Scientist: The starting design is a nanobody against a RelE/ParE family toxin of a type II toxin-antitoxin system, from a Planctomycetota bacterium.

The target sequence is: MSRVVLSEAARFDRREITAYTVERFGLAQARRLRDRFEATLNSLAESPLIGRTNEELDPPGRSFRYFVVMKSFIIVYEPTDAGIRVARLLHGARNLAAELDRDAGDED

The nanobody sequence is: QVQLVESGGGLVQAGGSLRLSCTASGRTFGRLLYAWFRQAPGKEREFLATVNLINDYTYYMDSVKGRFTISRDKGKNTVYLQMDSLKPEDTAVYYCTALVAGYDFHYYWGQGTQVTVSS

Backbone model:
Amino acid sequence: MSRVVLSEAARFDRREITAYTVERFGLAQARRLRDRFEATLNSLAESPLIGRTNEELDPPGRSFRYFVVMKSFIIVYEPTDAGIRVARLLHGARNLAAELDRDAGDED
Amino acid sequence: QVQLVESGGGLVQAGGSLRLSCTASGRTFGRLLYAWFRQAPGKEREFLATVNLINDYTYYMDSVKGRFTISRDKGKNTVYLQMDSLKPEDTAVYYCTALVAGYDFHYYWGQGTQVTVSS
């Protein structure tokens, strides 16, 4: 069983954050960010209960945990028997632009 | 659903200050973060600042760090952007957004408020 499982949305988030970081800061920074995310996800899989919970943040029937990386990234995940399942990797600058493009006409 | 309404925009001289407000209404649970963006004519929408509701940490882009301050009032579901030392290049429509967890995760956007900085 995989100790870290990324949802489809989380794989998309990772790709968008990587692309943004390469474009703005170059390959070296993107690799450092990737390595930091990988290390953090592995640590969460070892200790799945470290992330914060808040009843106000959780939808009904779900128990998400939230862990902040480098002050500005939020890992949203669920503990599993083997480790964690990652729901989202979030940052305002790095994946909000992609969400805005996809949702620009839908709010009407 | 969540609705966001920005206010506080207007015309100001360079060097001046403005405080933008963003009031969130509707469903109160699941809000993960608020952020401010801006869009000048002919340019792409630019991220400025965010505050997360998990630990209240803030993050700023370098272009506004030290001049702009994001904050929130938990009791009023309001997020603020204090803008000091304004420059003509800060002229834009300013948007508030919220990331909300539900069955899916969604970003909600306000309609924006105009800020114009004259030289």

How does it sit?

Colleague: None of these binders has been made or assayed, so structures and outcomes alike are computed. Numbering runs sequentially along each chain, without an antibody scheme.

In CDR1, Phe29 and Gly30 meet target Glu56, and Leu32 rests on target Leu57 and Tyr66. In CDR2, Ile54 lies against target Arg52, Tyr66, Val68 and Ile74. In CDR3, Leu99 meets target Leu90, Phe105 covers target Phe64, Val76 and Arg88, and Tyr107 reaches target Glu99. Framework Phe37 and Phe47 rest on the target's stretch from His91 to Leu96.

Scientist: What happens with Ile54→Asp, Tyr59→Ser and Phe105→Gln?

Colleague: Computed binding goes down, so the starting design remains the incumbent. The candidate has no reliable placement on the target. Ile54 and Phe105 cover largely hydrophobic patches, and Tyr59 rests on target Ser72 and His91. Smaller or more polar replacements plausibly give up too much packing at once.

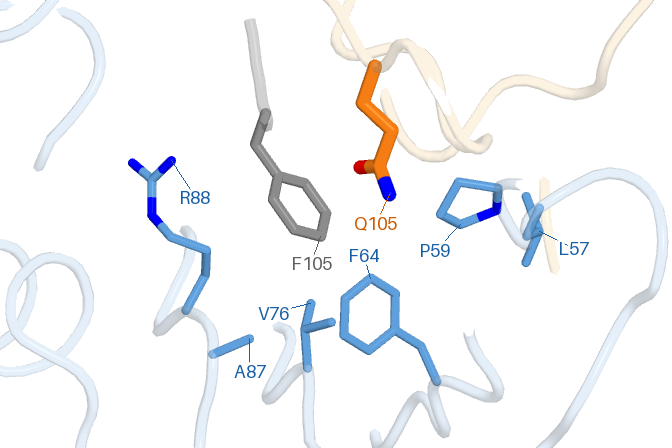
Phe105→Gln, overlaid on the incumbent's pose near target Phe64, Val76 and Arg88, with the old side chain gray, the new one orange and target residues blue. Only one of the repeated predictions is pictured each time, with dashes for its possible hydrogen bonds; the description keeps to bonds found in a majority of the models.

Scientist: And Tyr103→Trp with Tyr107→Ser?

Colleague: The pair is disfavored by the calculation. In the incumbent, Tyr103 has no consistent contact, whereas Tyr107 leans on target Glu99. Losing that ring may be the cost, but the candidate's placement is too uncertain to tell.

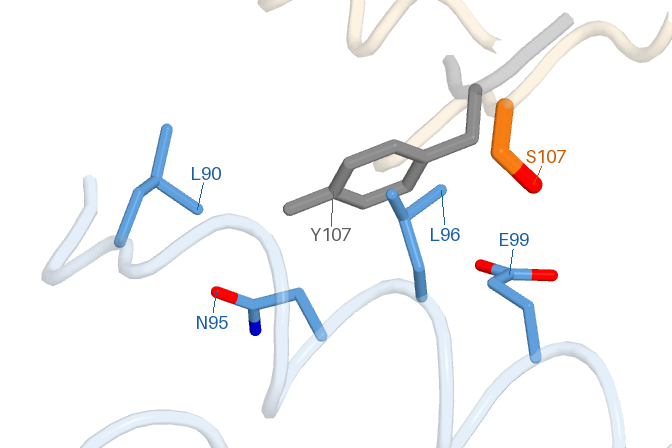
Tyr107→Ser, with target Leu90, Asn95, Leu96 and Glu99.

Scientist: What about Tyr59→Asp and Phe105→Gly?

Colleague: Computed binding is about unchanged, and the incumbent stays. Gly105 gives up the ring's packing and only grazes target Arg88, while Asp59 trades target Ser72 and His91 for a salt bridge to target Arg94. The nanobody shifts, losing Ile54's backbone hydrogen bond to target Arg52 but adding packing against target Pro59, Gly92 and Leu100. The gains may offset the losses.

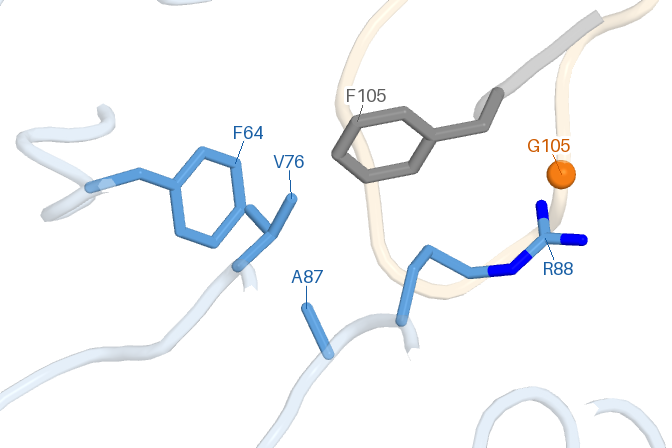
Phe105→Gly, with target Phe64, Val76, Ala87 and Arg88.

Scientist: How do Tyr59→Thr and Tyr107→Thr fare?

Colleague: They come out behind in the prediction, with no dependable pose. Threonine keeps a hydroxyl but lacks the reach of the rings that meet target Ser72, His91 and Glu99, which could explain the drop.

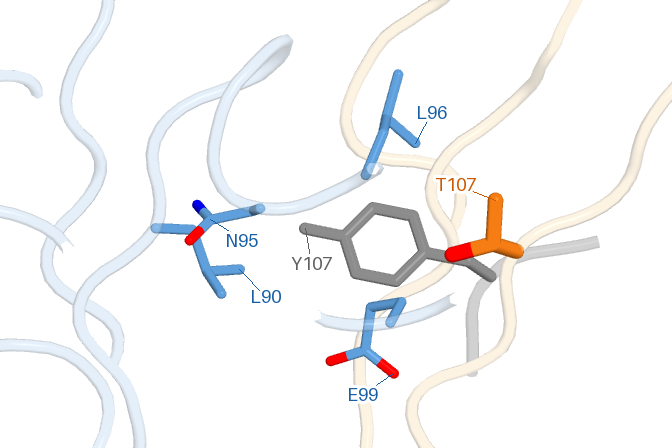
Tyr107→Thr, with target Leu90, Asn95, Leu96 and Glu99.

Scientist: What do Leu53→Val and Ala101→Val do?

Colleague: They are predicted to strengthen binding, and this candidate becomes the incumbent. Val53 rests on target Leu57, where leucine has no stable contact. Ala101 only brushes that same residue, but Val101 reaches target Phe64. The pose shifts too, and Asn55 gains a hydrogen bond to the backbone of target Lys71. Compact, branched side chains seem to suit this hydrophobic surface, though neither can be credited alone.

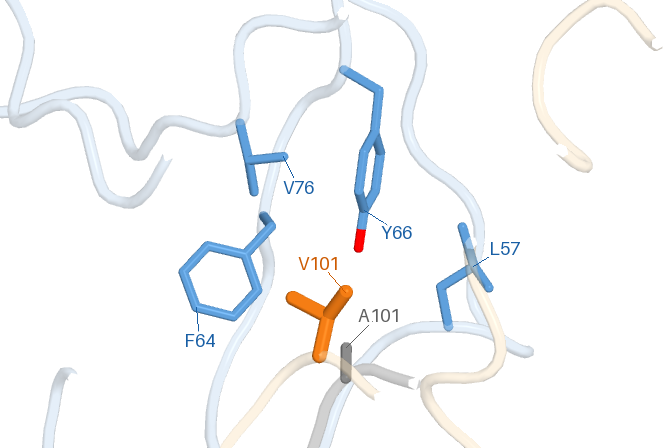
Ala101→Val, with target Leu57, Phe64, Tyr66 and Val76.

Scientist: And Gly102→Arg with Tyr107→Ser?

Colleague: Computed binding goes down sharply, and no trustworthy pose emerges. Gly102 skims target Pro59 and Phe64, where a long, charged side chain may fit poorly. Serine also removes the ring that now lies against both Leu96 and Glu99 of the target.

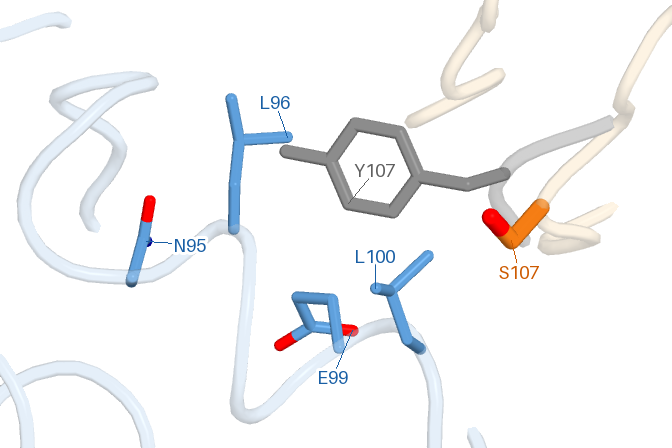
Tyr107→Ser, overlaid on the incumbent's pose near target Leu96, Glu99 and Leu100.

Scientist: What comes of Arg31→Tyr and Tyr103→Lys?

Colleague: The calculation favors them, and both are carried forward. Position 31 only grazes target Leu57 either way. Lys103 loses the tyrosine's hydrogen bond to the backbone of target Pro60 and just brushes target Arg62. Those contacts don't explain the gain, which may be indirect: Leu32 now meets target Leu90, and framework Trp109 hydrogen-bonds to target Asp103.

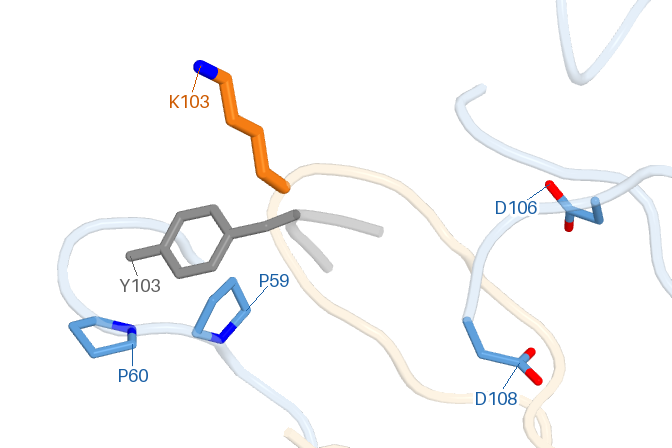
Tyr103→Lys, with target Pro59, Pro60, Asp106 and Asp108.

Scientist: How about Thr50→Met and Gly102→Phe?

Colleague: They are expected to hurt. The extra bulk adds no packing: position 50 still only skims target His91, Gly92 and Ala93, and position 102 target Pro59 and Phe64. Meanwhile Leu32 leaves target Leu90, Phe47 leaves target Leu96, and Trp109's hydrogen bond disappears, suggesting that the larger residues disturb the surrounding fit.

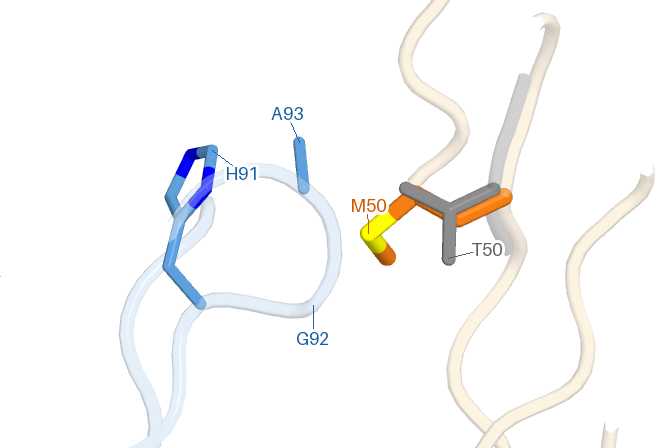
Thr50→Met, with target His91, Gly92 and Ala93.

Scientist: What about Ile54→Phe, Asn55→Ser and Val101→Ser?

Colleague: This candidate comes out far behind in the prediction and cannot be placed reliably. In the incumbent, Ile54 sits on target Tyr66 and Ile74, Asn55 engages target Val68 and Lys71, and Val101 meets target Phe64. Phenylalanine may be the wrong shape for its site, and the serines too small to preserve the other contacts.

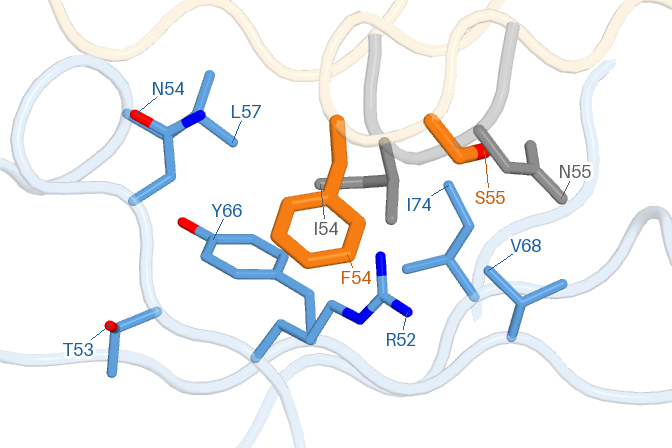
Ile54→Phe and Asn55→Ser, with target Arg52, Tyr66, Val68 and Ile74.

Scientist: And Leu99→Ala with Tyr107→Phe?

Colleague: They are predicted to weaken binding. Phe107 keeps the contacts with target Leu96 and Glu99, but Ala99 no longer reaches target Leu90. Phe105 also slips off target Phe64 and Val76, and Trp109 loses its hydrogen bond. The binder's Leu99 may help seat CDR3, although the missing hydroxyl at 107 could matter too.

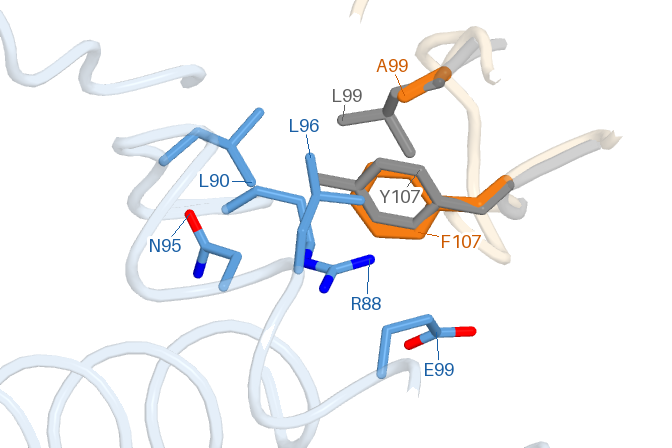
Tyr107→Phe and Leu99→Ala, with target Leu90, Leu96 and Glu99.

Scientist: What happens with Gly102→His and Phe105→Tyr?

Colleague: Computed binding goes down. His102 merely brushes target Pro59. Phe105 covers target Phe64, Val76, Ala87 and Arg88, whereas tyrosine keeps only the arginine, perhaps because its hydroxyl is poorly accommodated in that hydrophobic patch. Trp109's hydrogen bond is lost again.

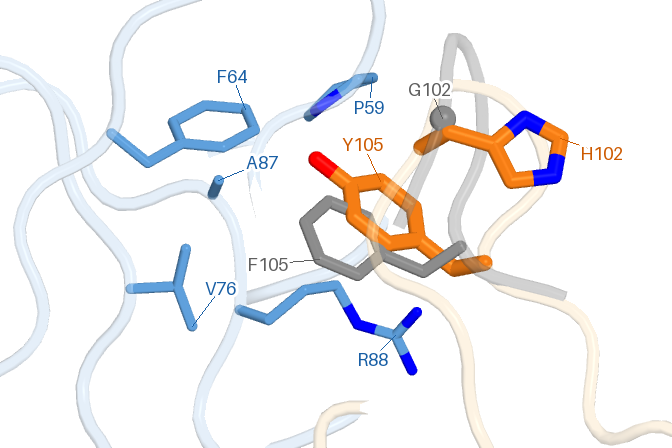
Phe105→Tyr and Gly102→His, with target Pro59, Phe64, Val76 and Arg88.

Scientist: How do Phe29→Ser, Leu33→Ile and Tyr34→Trp fare?

Colleague: They come out ahead in the prediction and join the incumbent. Leu33 hardly reaches target Gly92, but isoleucine settles against it and target Leu90. Ser29 gives up packing on target Pro59 and only grazes target Glu56, while position 34 has no lasting contact either way. Leu32's contact with target Leu90 and Trp109's hydrogen bond both go, so neither appears essential. Ile33's branching may fit this surface better, but its contribution isn't isolated.

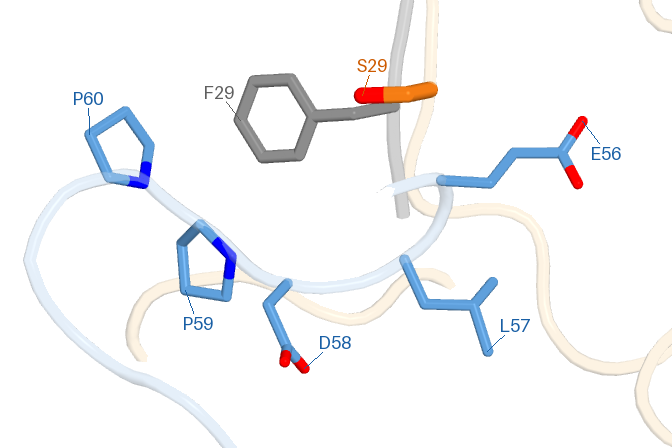
Phe29→Ser, with target Glu56, Leu57 and Pro59.

Scientist: And Tyr31→Phe, Phe105→Tyr and Tyr107→Gly?

Colleague: The calculation strongly disfavors them. Position 31 still just skims target Leu57. Tyr105 loses target Phe64 and Val76 and scarcely reaches target Arg88, and Gly107 leaves target Leu96 and Glu99 almost untouched. The pose shifts, pulling framework Phe37 and Arg45 off the helix around target Leu96 and Leu100. New contacts with target Ile74 and Arg52 apparently cannot compensate.

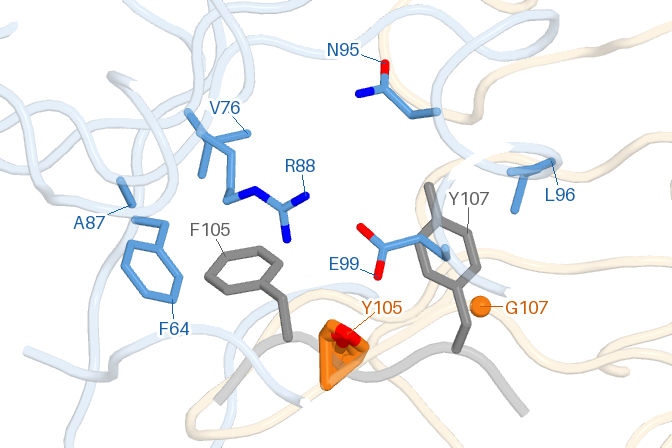
Phe105→Tyr and Tyr107→Gly, with target Phe64, Val76, Arg88, Leu96 and Glu99.

Scientist: What do Arg27→Leu and Tyr31→Ile do?

Colleague: Computed binding goes up, making this the incumbent. Their own contacts don't explain it: position 27 has no steady partner before or after, and position 31 still only grazes target Leu57. Elsewhere, Ser29 meets target Pro59, and Gly30 and Phe105 gain backbone hydrogen bonds to target Leu57 and Arg88, respectively. The substitutions may let CDR1 settle more closely.

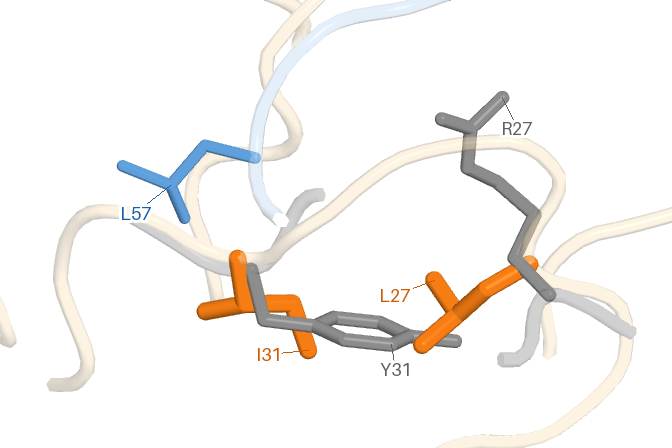
Tyr31→Ile and Arg27→Leu, with target Leu57.

Scientist: What about Asn52→Asp and Ile54→Glu?

Colleague: They are predicted to weaken binding greatly. Asp52 keeps the asparagine's contact with target Ile74. Glu54 retains target Tyr66 and gains a salt bridge to target Arg52 and a hydrogen bond to target Asn54, but loses target Val68 and Ile74. The polar bonds probably fail to repay the lost packing and the cost of stripping water from carboxylates beside a hydrophobic surface.

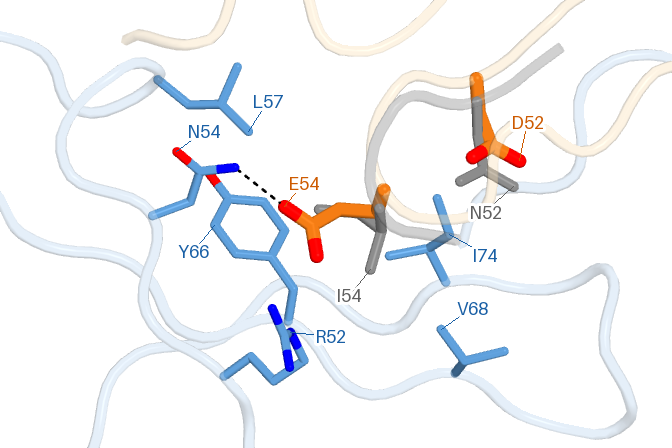
Ile54→Glu and Asn52→Asp, with target Arg52, Asn54, Tyr66, Val68 and Ile74.

Scientist: And Tyr57→Ile with Leu99→Ile?

Colleague: They are expected to hurt considerably. Ile57 keeps target Lys71 but loses target Ser72, Ile99 still meets target Leu90, and Phe105 loses target Ala87. Side-chain shape may matter at either site, but such modest contact changes don't account for so large a drop.

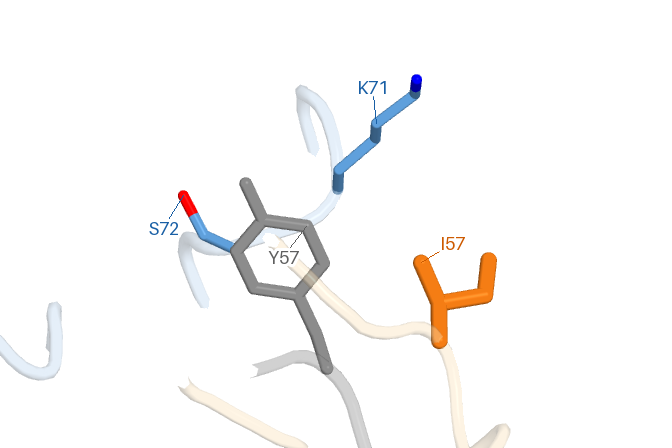
Tyr57→Ile, with target Lys71 and Ser72.

Scientist: How about Asn52→Thr and Tyr107→Val?

Colleague: Computed binding falls steeply, so the incumbent stays. Thr52 retains target Ile74, and Val107 keeps target Leu96 and Glu99 while adding target Leu100. The cost may lie elsewhere: Val53 loses target Leu57, Ile54 trades target Ile74 for that leucine, and Leu99 leaves target Leu90.

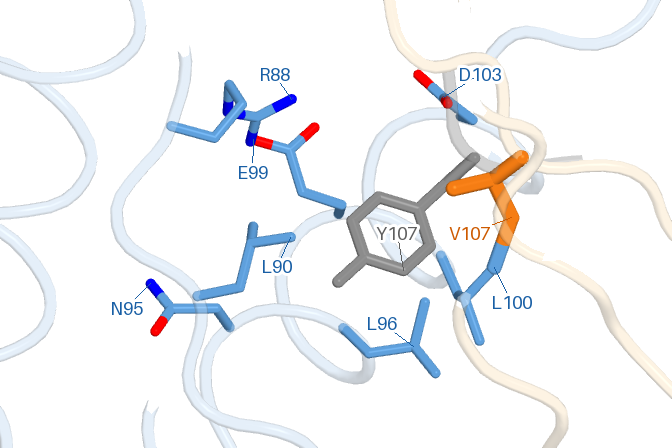
Tyr107→Val, with target Leu90, Leu96, Glu99 and Leu100.

Scientist: Which design is best overall?

Colleague: The incumbent carrying Arg27→Leu, Phe29→Ser, Arg31→Ile, Leu33→Ile, Tyr34→Trp, Leu53→Val, Ala101→Val and Tyr103→Lys. It comes out far ahead of the start in the prediction, with a confidently modelled interface.

Its sequence is: QVQLVESGGGLVQAGGSLRLSCTASGLTSGILIWAWFRQAPGKEREFLATVNVINDYTYYMDSVKGRFTISRDKGKNTVYLQMDSLKPEDTAVYYCTALVVGKDFHYYWGQGTQVTVSS

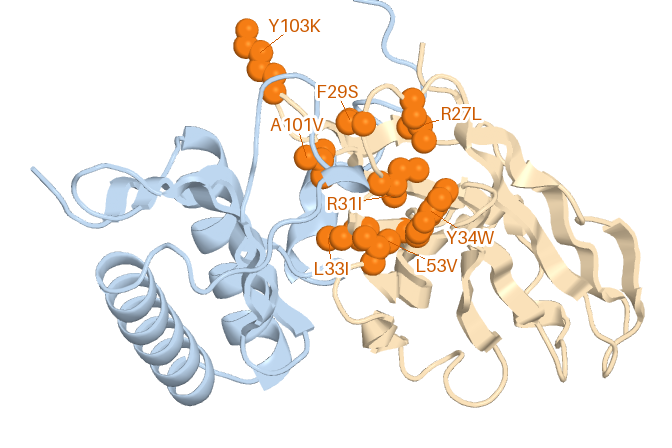
The final complex, with the target pale blue, the binder pale orange and side chains that differ from the start as orange spheres.

Scientist: So what does this target want from a binder?

Colleague: The predictions favor broad, closely fitted hydrophobic packing, though substitutions come in groups here, so each position's preference is an inference. Aliphatic side chains carry much of it: Ile33 and Leu99 on target Leu90, Val53 and Val101 around target Leu57 and Phe64, and Ile54 on target Tyr66, Val68 and Ile74.

They also favor keeping the rings: Tyr57 on target Lys71 and Ser72, Phe105 on target Phe64, Val76, Ala87 and Arg88, and Tyr107 on target Leu96 and Glu99, supported by framework Phe37 and Phe47. Hydrogen bonds from Asn55 and the backbones of Gly30 and Phe105 complete the fit.

In the binder, the predictions argue against acids or a bulky ring at 54, enlarging Gly102, adding a hydroxyl to Phe105, and replacing Leu99 or Tyr107. Removing Phe105's ring breaks even only alongside Asp59, with a new salt bridge and a shifted pose. Peripheral positions such as 27, 31 and 103 have more freedom, and the favored changes there leave the hydrophobic core of the interface in place.